The target was Mu-like prophage FluMu protein gp41 from Bacillota, or possibly one domain of it.

Target sequence: MKLNKPITKNGVEIAELNFDFNKITGNQIIAAEKEARLLGDTTPDSCYSKTFQAIIAARAANESVIVDDILNLSGADFIQATTVAANFLFGWALPGAHQENS

Starting nanobody, numbered sequentially along the chain: ELQLVESGGGLVQAGGSLTVSCAASGFTFSNLNFGWSRQAPGKERELVARIRLDHVKKYADTVEGRFTISRDNAKNTLYLQMNSLKPEDTAMYYCVARRFYFEGSTFKKYEYWGQGTQVTVSG

A model of the two together, with the target as the first chain:
Amino acid sequence: MKLNKPITKNGVEIAELNFDFNKITGNQIIAAEKEARLLGDTTPDSCYSKTFQAIIAARAANESVIVDDILNLSGADFIQATTVAANFLFGWALPGAHQENS
Amino acid sequence: ELQLVESGGGLVQAGGSLTVSCAASGFTFSNLNFGWSRQAPGKERELVARIRLDHVKKYADTVEGRFTISRDNAKNTLYLQMNSLKPEDTAMYYCVARRFYFEGSTFKKYEYWGQGTQVTVSG
């Protein structure tokens, strides 16, 4: 995703985020849930948590970013990054859906 | 604006093979989940395959073992390889993209459909 407002880290500009969800393992999802709880997230199902989604986005990014970089994005960029993570987490259907309609 | 354009449909004899393709534009392809849905005349639409953005695949029982869904994120293209085709596979084949958006306190599903490509299996 192209950033509306680039990140500057250690004098290097990051103008886009490229996500690779193939590198996200079950252990990393469990670790991300624990990190979200430590950050104060109380959402019962972490897949709906913006904090959890931000952690997943940071871990899936090919660029050297951490959750704080995702949290400090512009509002529009943050919503886009966490929405991409949500699309990974939910996939084809929302949790608890019983019927796939096209 | 997301646009989906199917191609590669046509006439094929029973037992034959065909590959249909879907070119996507207007969004980052690698961030989307895709599927193939088909509709035969007088029948309801049927999801035949889907592929997640993490490349995990699922098939309808009616096509499993015969059809293969794949995606090429470098080419922004979705594929459906159809082998051992039967007359019952005759349908309009649609490329489908799904996204979830946060709206209020819930995620909502949005679907984007192509125009379809006709596959006709004779014999």
């Amino acid at each position: 995703m192209k950033l509306n407002k680039p990140i500057t880290k250690n004098g290097v500009e990051i103008a886009e985020l490229n996500f690779d969800f193939n590198k996200i393992t079950g252990n990393q999802i469990i670790a991300a849930e624990k990190e979200a709880r430590l950050l104060g997230d109380t959402t019962p199902d972490s897949c709906y948590s913006k904090t959890f989604q931000a952690i997943i986005a940071a871990r899936a990014a090919n660029e050297s970013v951490i959750v704080d970089d995702i949290l400090n994005l512009s509002g529009a960029d943050f919503i886009q990054a966490t929405t991409v993570a949500a699309n990974f987490l939910f996939g084809w259907a929302l949790p608890g859906a019983h019927q796939e309609n096209s | 604006e997301l646009q989906l354009v199917e191609s590669g449909g046509g006439l094929v004899q029973a037992g034959g093979s065909l590959t249909v393709s879907c070119a996507a534009s207007g969004f980052t392809f690698s961030n989307l989940n895709f599927g193939w849905s088909r509709q035969a005349p007088g029948k309801e639409r049927e999801l035949v395959a889907r592929i997640r953005l993490d490349h995990v695949k699922k098939y309808a029982d009616t096509v499993e073992g015969r059809f293969t869904i794949s995606r090429d994120n470098a080419k922004n293209t979705l594929y459906l390889q159809m082998n051992s085709l039967k007359p019952e596979d005759t349908a309009m084949y649609y490329c489908v993209a799904r996204r979830f958006y946060f709206e209020g306190s819930t995620f909502k599903k949005y679907e984007y459909w192509g125009q379809g490509t006709q596959v006709t299996v004779s014999g």

All structures and changes in binding below came from computation, not experiment.

The first mutant, R50M+L53G, was a poorer predicted binder than the starting design, the initial reference. In the binder's CDR2, Arg50 had rested against target Trp92, and Leu53 against target Phe21, Asn87 and Phe88. Glycine has no side chain to cover those rings, a plausible cost, but the mutant could not be placed reliably on the target.

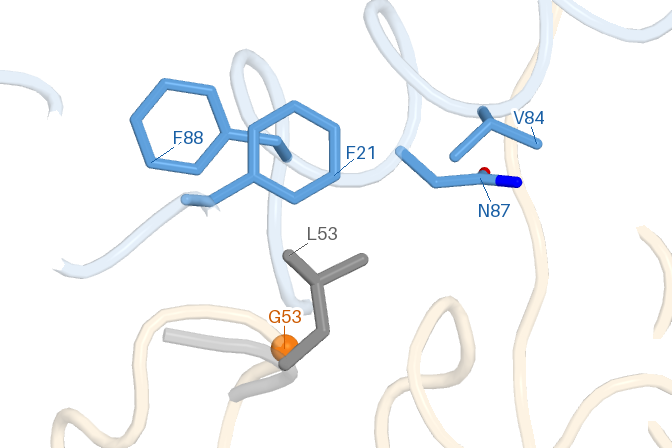
L53G overlaid on the reference pose, with the old side chain gray, the new residue orange and target Phe21, Val84, Asn87 and Phe88 blue. Each close-up shows one of several predicted models, with close polar atoms joined by dashes; a bond that most other predictions lack is treated as absent in the text.

R98Y+E111D, in CDR3, was expected to be a weaker binder. Binder Arg98 had lain against target Trp92, hydrogen-bonded to its backbone and formed a salt bridge with target Glu100, whereas binder Glu111 had no steady contact. That made the arginine the likelier loss, although the new complex was too uncertain to confirm it.

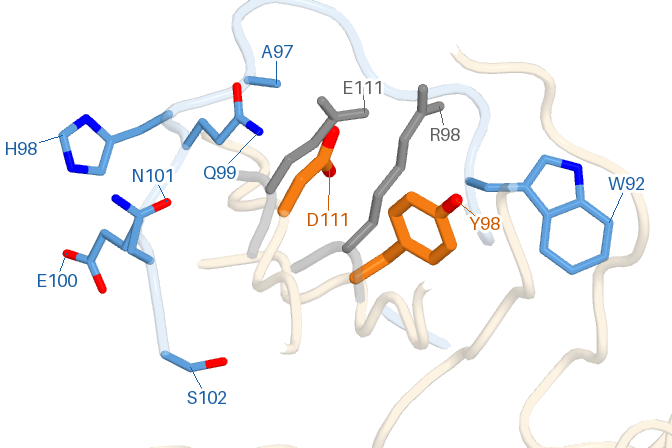
R98Y+E111D with target Trp92 and the stretch from Ala97 to Ser102.

F107Y+E111I left predicted binding about the same and was not kept. Binder Phe107 had touched target Tyr48, Gln53, Ala86 and Phe90. Tyrosine added hydrogen bonds to target Lys50 and Gln53 and traded Tyr48 for Thr83, while binder position 111 still had no lasting partner. The pose also shifted: binder Asn33 and Arg98 lost hydrogen bonds to the target backbone as Arg50 gained one, so gains and losses may have cancelled.

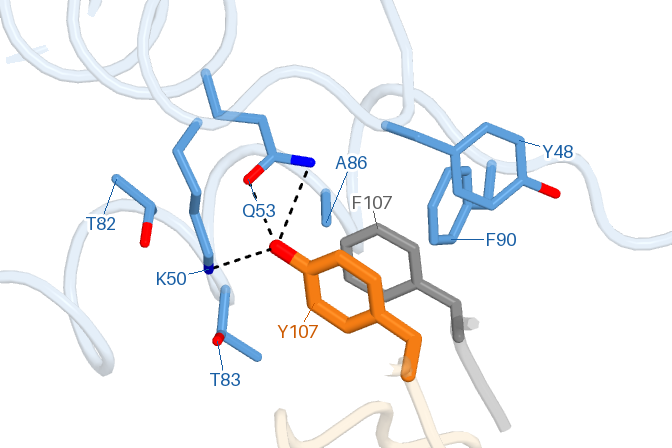
F107Y among target Tyr48, Lys50, Gln53, Thr83, Ala86 and Phe90.

With L53G+D54E, the nanobody was a poorer predicted binder. Both original CDR2 residues had leaned on target Phe21 and Phe88. No dependable structure emerged, but a longer acidic side chain seemed unlikely to make up for a missing leucine on this aromatic patch.

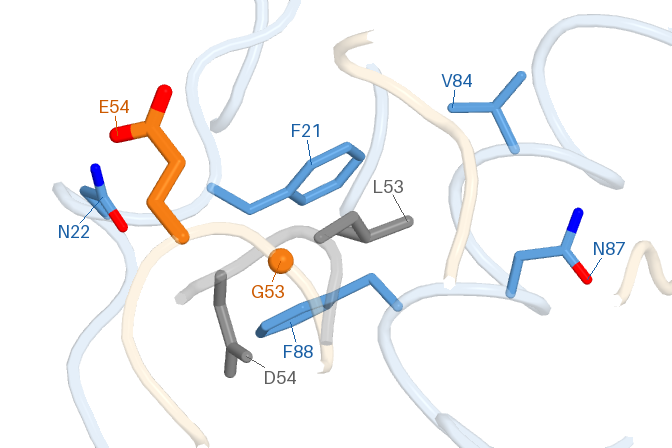
L53G+D54E laid onto the reference pose beside target Phe21, Asn22, Asn87 and Phe88.

R52K+R98K was expected to bind more weakly. Binder Arg52 and Arg98 had hydrogen-bonded to the backbone of target Phe88 and Trp92, respectively. Lysine keeps the charge but lacks arginine's flat, donor-rich guanidinium group, so charge alone was apparently insufficient at one or both sites. The mutant's own contacts were uncertain.

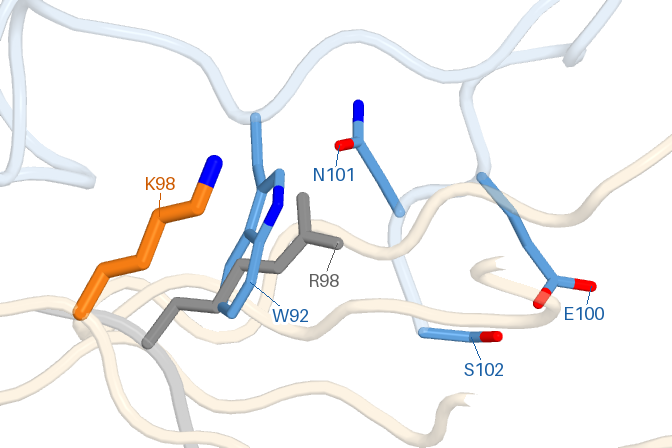
R98K with target Trp92, Glu100, Asn101 and Ser102.

N31F+F107Y was a far better predicted binder and became the reference. In CDR1, Asn31 had touched only target Val84, while phenylalanine also reached Met1 and Phe19, nonpolar partners suited to a ring. Binder Tyr107 kept the packing of Phe107 and added hydrogen bonds to target Lys50 and Gln53. Elsewhere, binder Lys58 met target Asn101. The earlier neutral result with F107Y suggested a role for Phe31, but neither swap was tested alone.

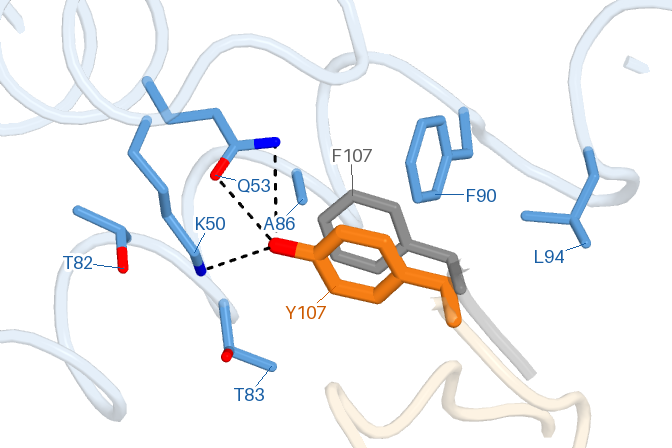
F107Y near target Lys50, Gln53, Thr83, Ala86 and Phe90.

R50Q+Y107I was expected to be a much weaker binder than this new reference. Glutamine shortened the binder side chain that had met target Trp92, and isoleucine offered neither a ring for target Tyr48 and Phe90 nor a hydroxyl for Lys50 and Gln53. Either could have mattered, and there was no trustworthy pose to consult.

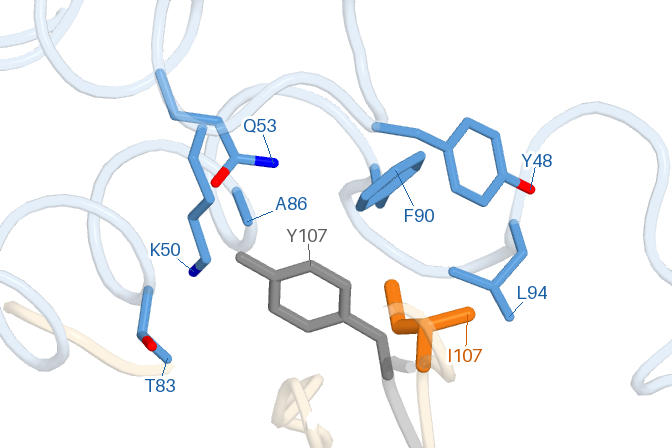
Y107I with target Tyr48, Lys50, Gln53, Ala86 and Phe90.

F31W+V96I gave a better predicted binder, and both swaps were carried forward. Binder Trp31 held on to target Met1 and Val84 and touched Gln80 in place of Phe19. In CDR3, Ile96 sat against target Trp92 as valine had, while binder Lys58 lost its contact with target Asn101. Both new side chains were larger and may have filled their sites more fully, though their contributions could not be separated.

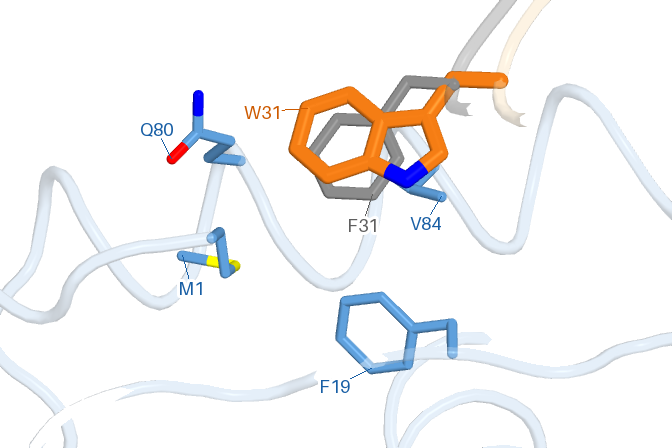
F31W beside target Met1, Phe19, Gln80 and Val84.

The mutant R98Y+Y107F was a far poorer predicted binder. It removed the binder arginine that had bonded to the backbone of target Trp92, along with the hydroxyl that had reached target Lys50 and Gln53. Its placement was unreliable, so the loss of polar anchors at two sites remained an inference.

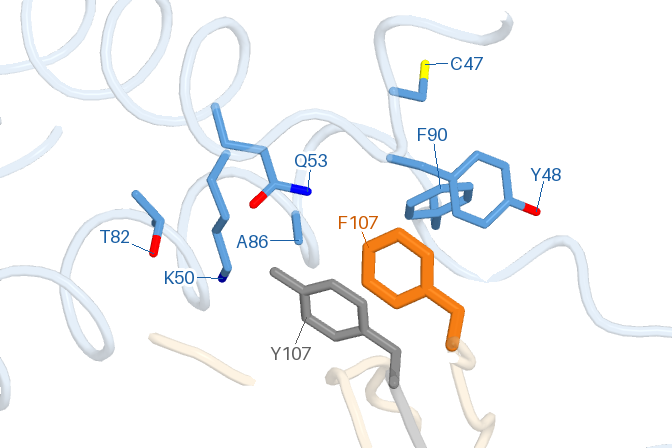
Y107F among target Cys47, Tyr48, Lys50, Gln53 and Phe90.

Y101D was expected to be a stronger binder and became the reference. This CDR3 position only grazed target Thr83, before and after. Elsewhere, binder Asp54 gained contact with target Phe21, binder Asn33 lost its hydrogen bond to the backbone of target Asn87, and binder Tyr107 drew away from target Thr83. The gain belonged to this single swap, but the contacts did not explain it.

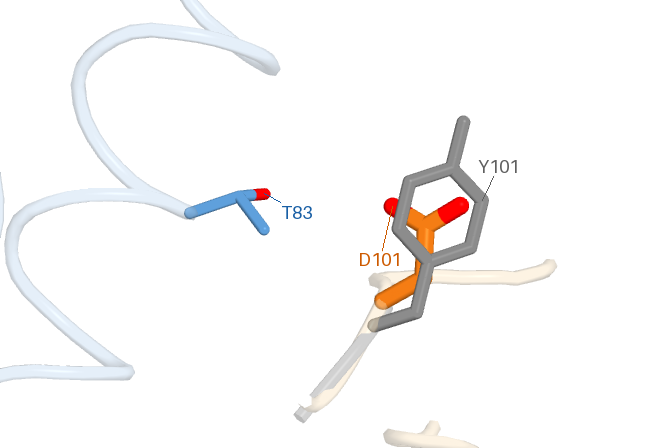
Y101D next to target Thr83.

For N33L+Y107M, the prediction was a much weaker binder. Asn33 in CDR1 had nestled against target Gly91 and Trp92, hydrogen-bonding to the Gly91 backbone, which a leucine side chain cannot do. Methionine likewise lacked the hydroxyl that binder Tyr107 had offered to target Lys50 and Gln53. Both were plausible costs, although no clear binding mode was found.

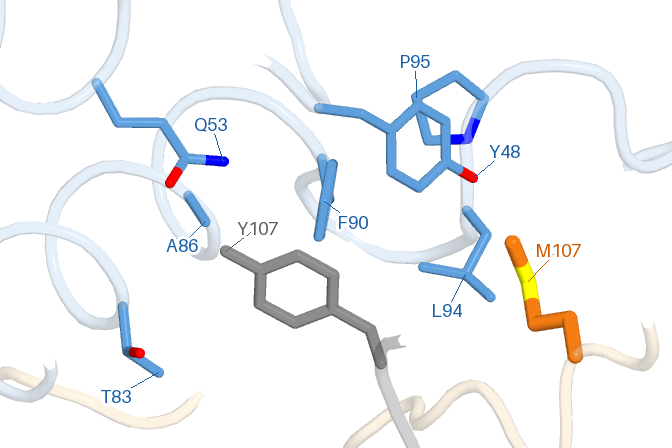
Y107M superimposed on the reference pose with target Tyr48, Gln53, Ala86 and Phe90.

W31D+Y107F made a far poorer predicted binder. Binder Asp31 retained target Val84 but lost Met1 and Gln80, leaving a small charged group where a broad ring had been. Binder Phe107 still packed among target Tyr48, Ala86 and Phe90 and added Leu94, but the hydrogen bonds to Lys50 and Gln53 were gone. Binder Arg52 and Phe102 also lost contact with target Gly91 and Ile79, respectively.

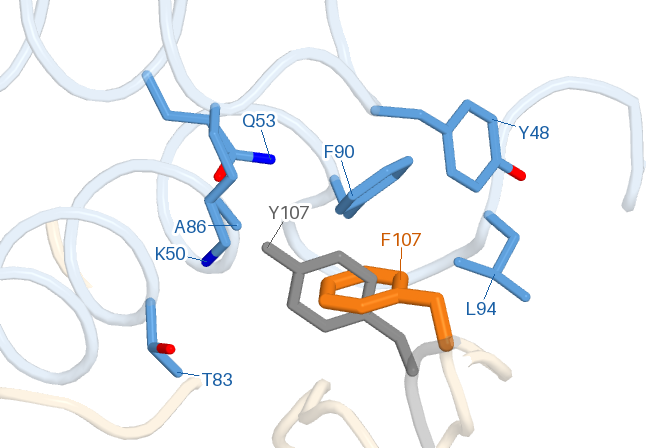
Y107F with target Tyr48, Lys50, Gln53, Ala86, Phe90 and Leu94.

W31V+G35V, both in CDR1, was expected to be a much weaker binder. Binder Val31 reached only target Val84, suggesting that a nonpolar side chain here also needed size. Binder Gly35 had scarcely met target Trp92, and valine pressed against it. That may have crowded the site, since binder framework residue Leu47 lost Trp92, and binder Asn33 and Arg52 no longer packed against target Gly91.

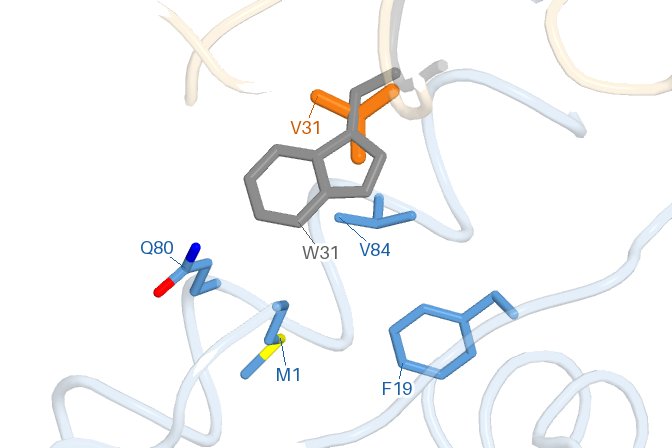
W31V beside target Met1, Phe19, Gln80 and Val84.

The single swap F100M yielded a poorer predicted binder. The backbone of this CDR3 residue still hydrogen-bonded to target Asn87, and methionine kept target Phe90 and Leu94, but it gave up Trp92 and Ala93 for Pro95. Among other small changes, binder Tyr107 lost target Phe90. The flat ring probably fitted this nonpolar stretch better than a flexible chain.

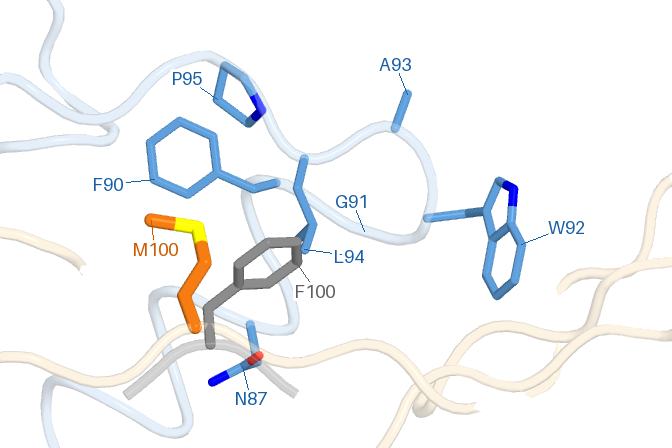
F100M with target Asn87 and the stretch from Phe90 to Pro95.

R50F+Y107T was expected to bind far more weakly. Binder Phe50 lay against target Trp92, as arginine had. Binder Thr107 kept target Tyr48 and Phe90 but lost Ala86 and the hydrogen bonds to Lys50 and Gln53. Threonine's hydroxyl presumably sat too close to the backbone to stand in for tyrosine's, though a cost from R50F could not be excluded.

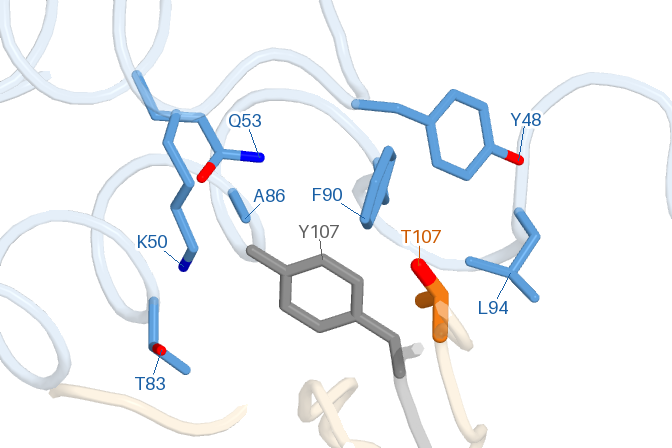
Y107T among target Tyr48, Lys50, Gln53, Ala86 and Phe90.

L53F+Y107F was a much poorer predicted binder. A ring might have been too bulky where binder Leu53 had fitted against target Phe21, Asn87 and Phe88, and binder position 107 again lacked its hydroxyl. The modelled complex was too doubtful to distinguish these explanations.

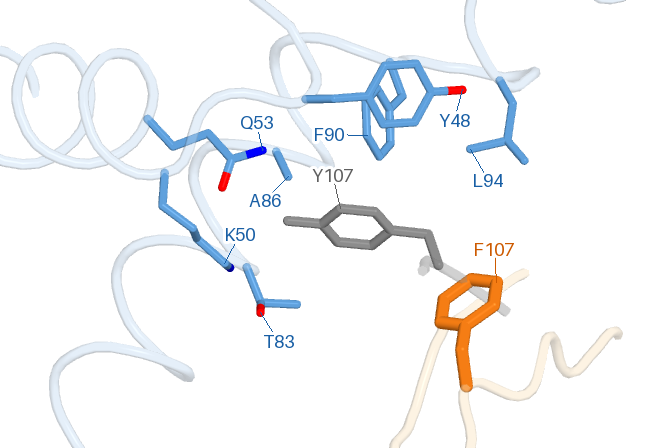
Y107F overlaid on the reference pose near target Tyr48, Lys50, Gln53 and Phe90.

With R52F+L53K, the nanobody was expected to be a far weaker binder. Phenylalanine could not supply the hydrogen bond from binder Arg52 to the backbone of target Phe88, and lysine would bring a charge to the aromatic patch that binder Leu53 had covered. Reversing the polar and nonpolar order in CDR2 probably suited neither site, although no reliable pose showed this.

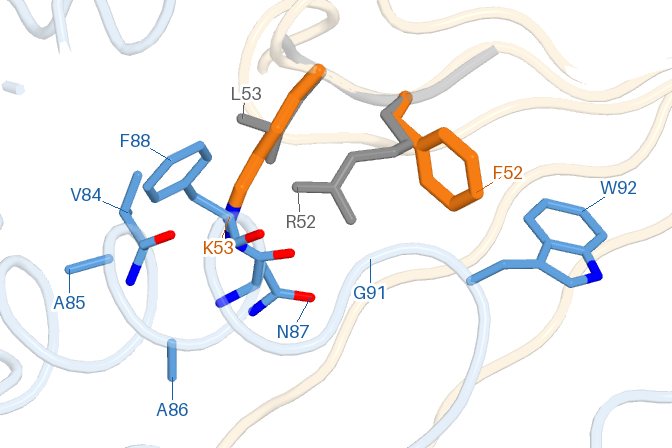
R52F+L53K laid onto the reference pose with target Val84, Asn87, Phe88, Gly91 and Trp92.

W31F+L53G came out as a much poorer predicted binder. Phenylalanine at binder position 31 had covered target Met1 and Val84 in an earlier reference, whereas every mutant carrying L53G had fared worse. Stripping the leucine from target Phe21 and Phe88 therefore seemed the larger cost, but the new contacts could not be established.

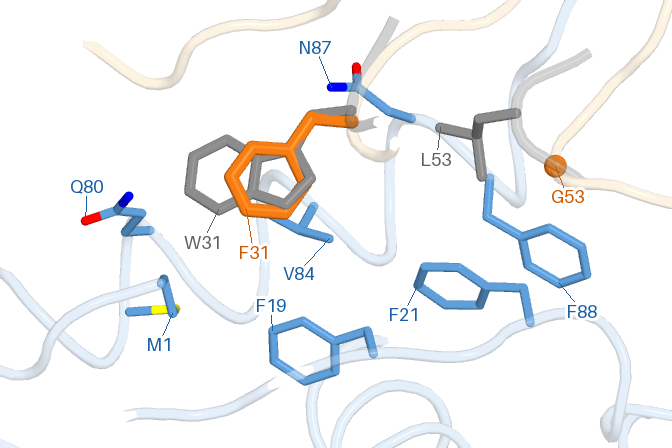
W31F+L53G with target Met1, Phe19, Phe21, Gln80, Val84 and Phe88.

N33D+F102Y was expected to be a much weaker binder. Aspartate lacks the amide donor with which binder Asn33 probably bonded to the backbone of target Gly91. In CDR3, tyrosine added a hydroxyl to a ring that had rested on target Lys50 and Ile79. Without a credible pose, neither swap could be singled out.

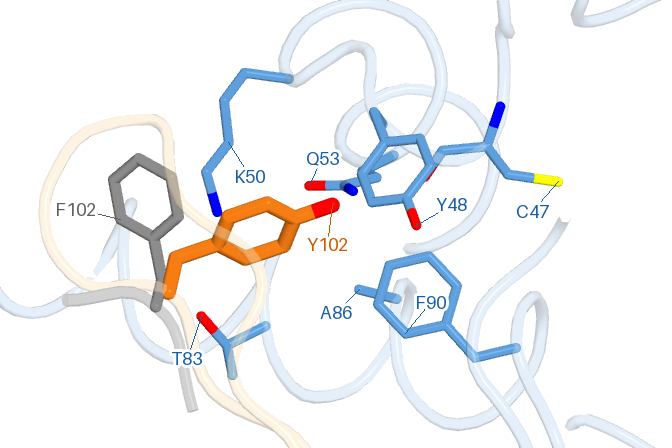
F102Y superimposed on the reference pose near target Tyr48, Lys50, Gln53 and Thr83.

The best design was the reference reached with Y101D, differing from the start by N31W+V96I+Y101D+F107Y. It was a far better predicted binder than the starting nanobody, and its interface was modelled with confidence.

Final sequence: ELQLVESGGGLVQAGGSLTVSCAASGFTFSWLNFGWSRQAPGKERELVARIRLDHVKKYADTVEGRFTISRDNAKNTLYLQMNSLKPEDTAMYYCIARRFDFEGSTYKKYEYWGQGTQVTVSG

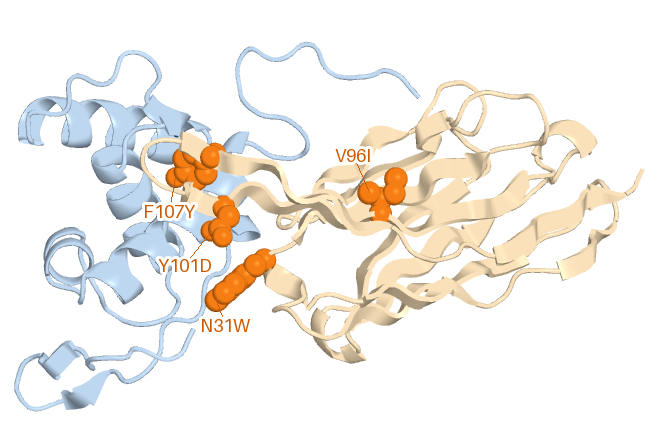
The whole final complex, with the target pale blue, the binder pale orange and the side chains of N31W+V96I+Y101D+F107Y as orange spheres.

Overall, the predictions favored broad nonpolar packing supported by well-placed hydrogen bonds, though most preferences were inferred from paired swaps. Binder position 31 did best with a large aromatic side chain over target Met1 and Val84. Position 107 did best with tyrosine, its ring against target Tyr48, Ala86 and Phe90 and its hydroxyl reaching Lys50 and Gln53. Binder Leu53 suited the patch formed by target Phe21 and Phe88.

Target Trp92 was a hub, surrounded by binder Asn33, Leu47, Arg50, Ile96, Arg98 and Phe100, while binder Asn33, Arg52 and Arg98 hydrogen-bonded to the target backbone from Phe88 to Trp92. Single swaps supported phenylalanine over methionine at binder position 100, and aspartate over tyrosine at 101. On the binder, the predictions argued against small residues at 31, added bulk at 35, replacing Leu53 or Tyr107, and exchanging Asn33 or the interface arginines, even for close chemical relatives.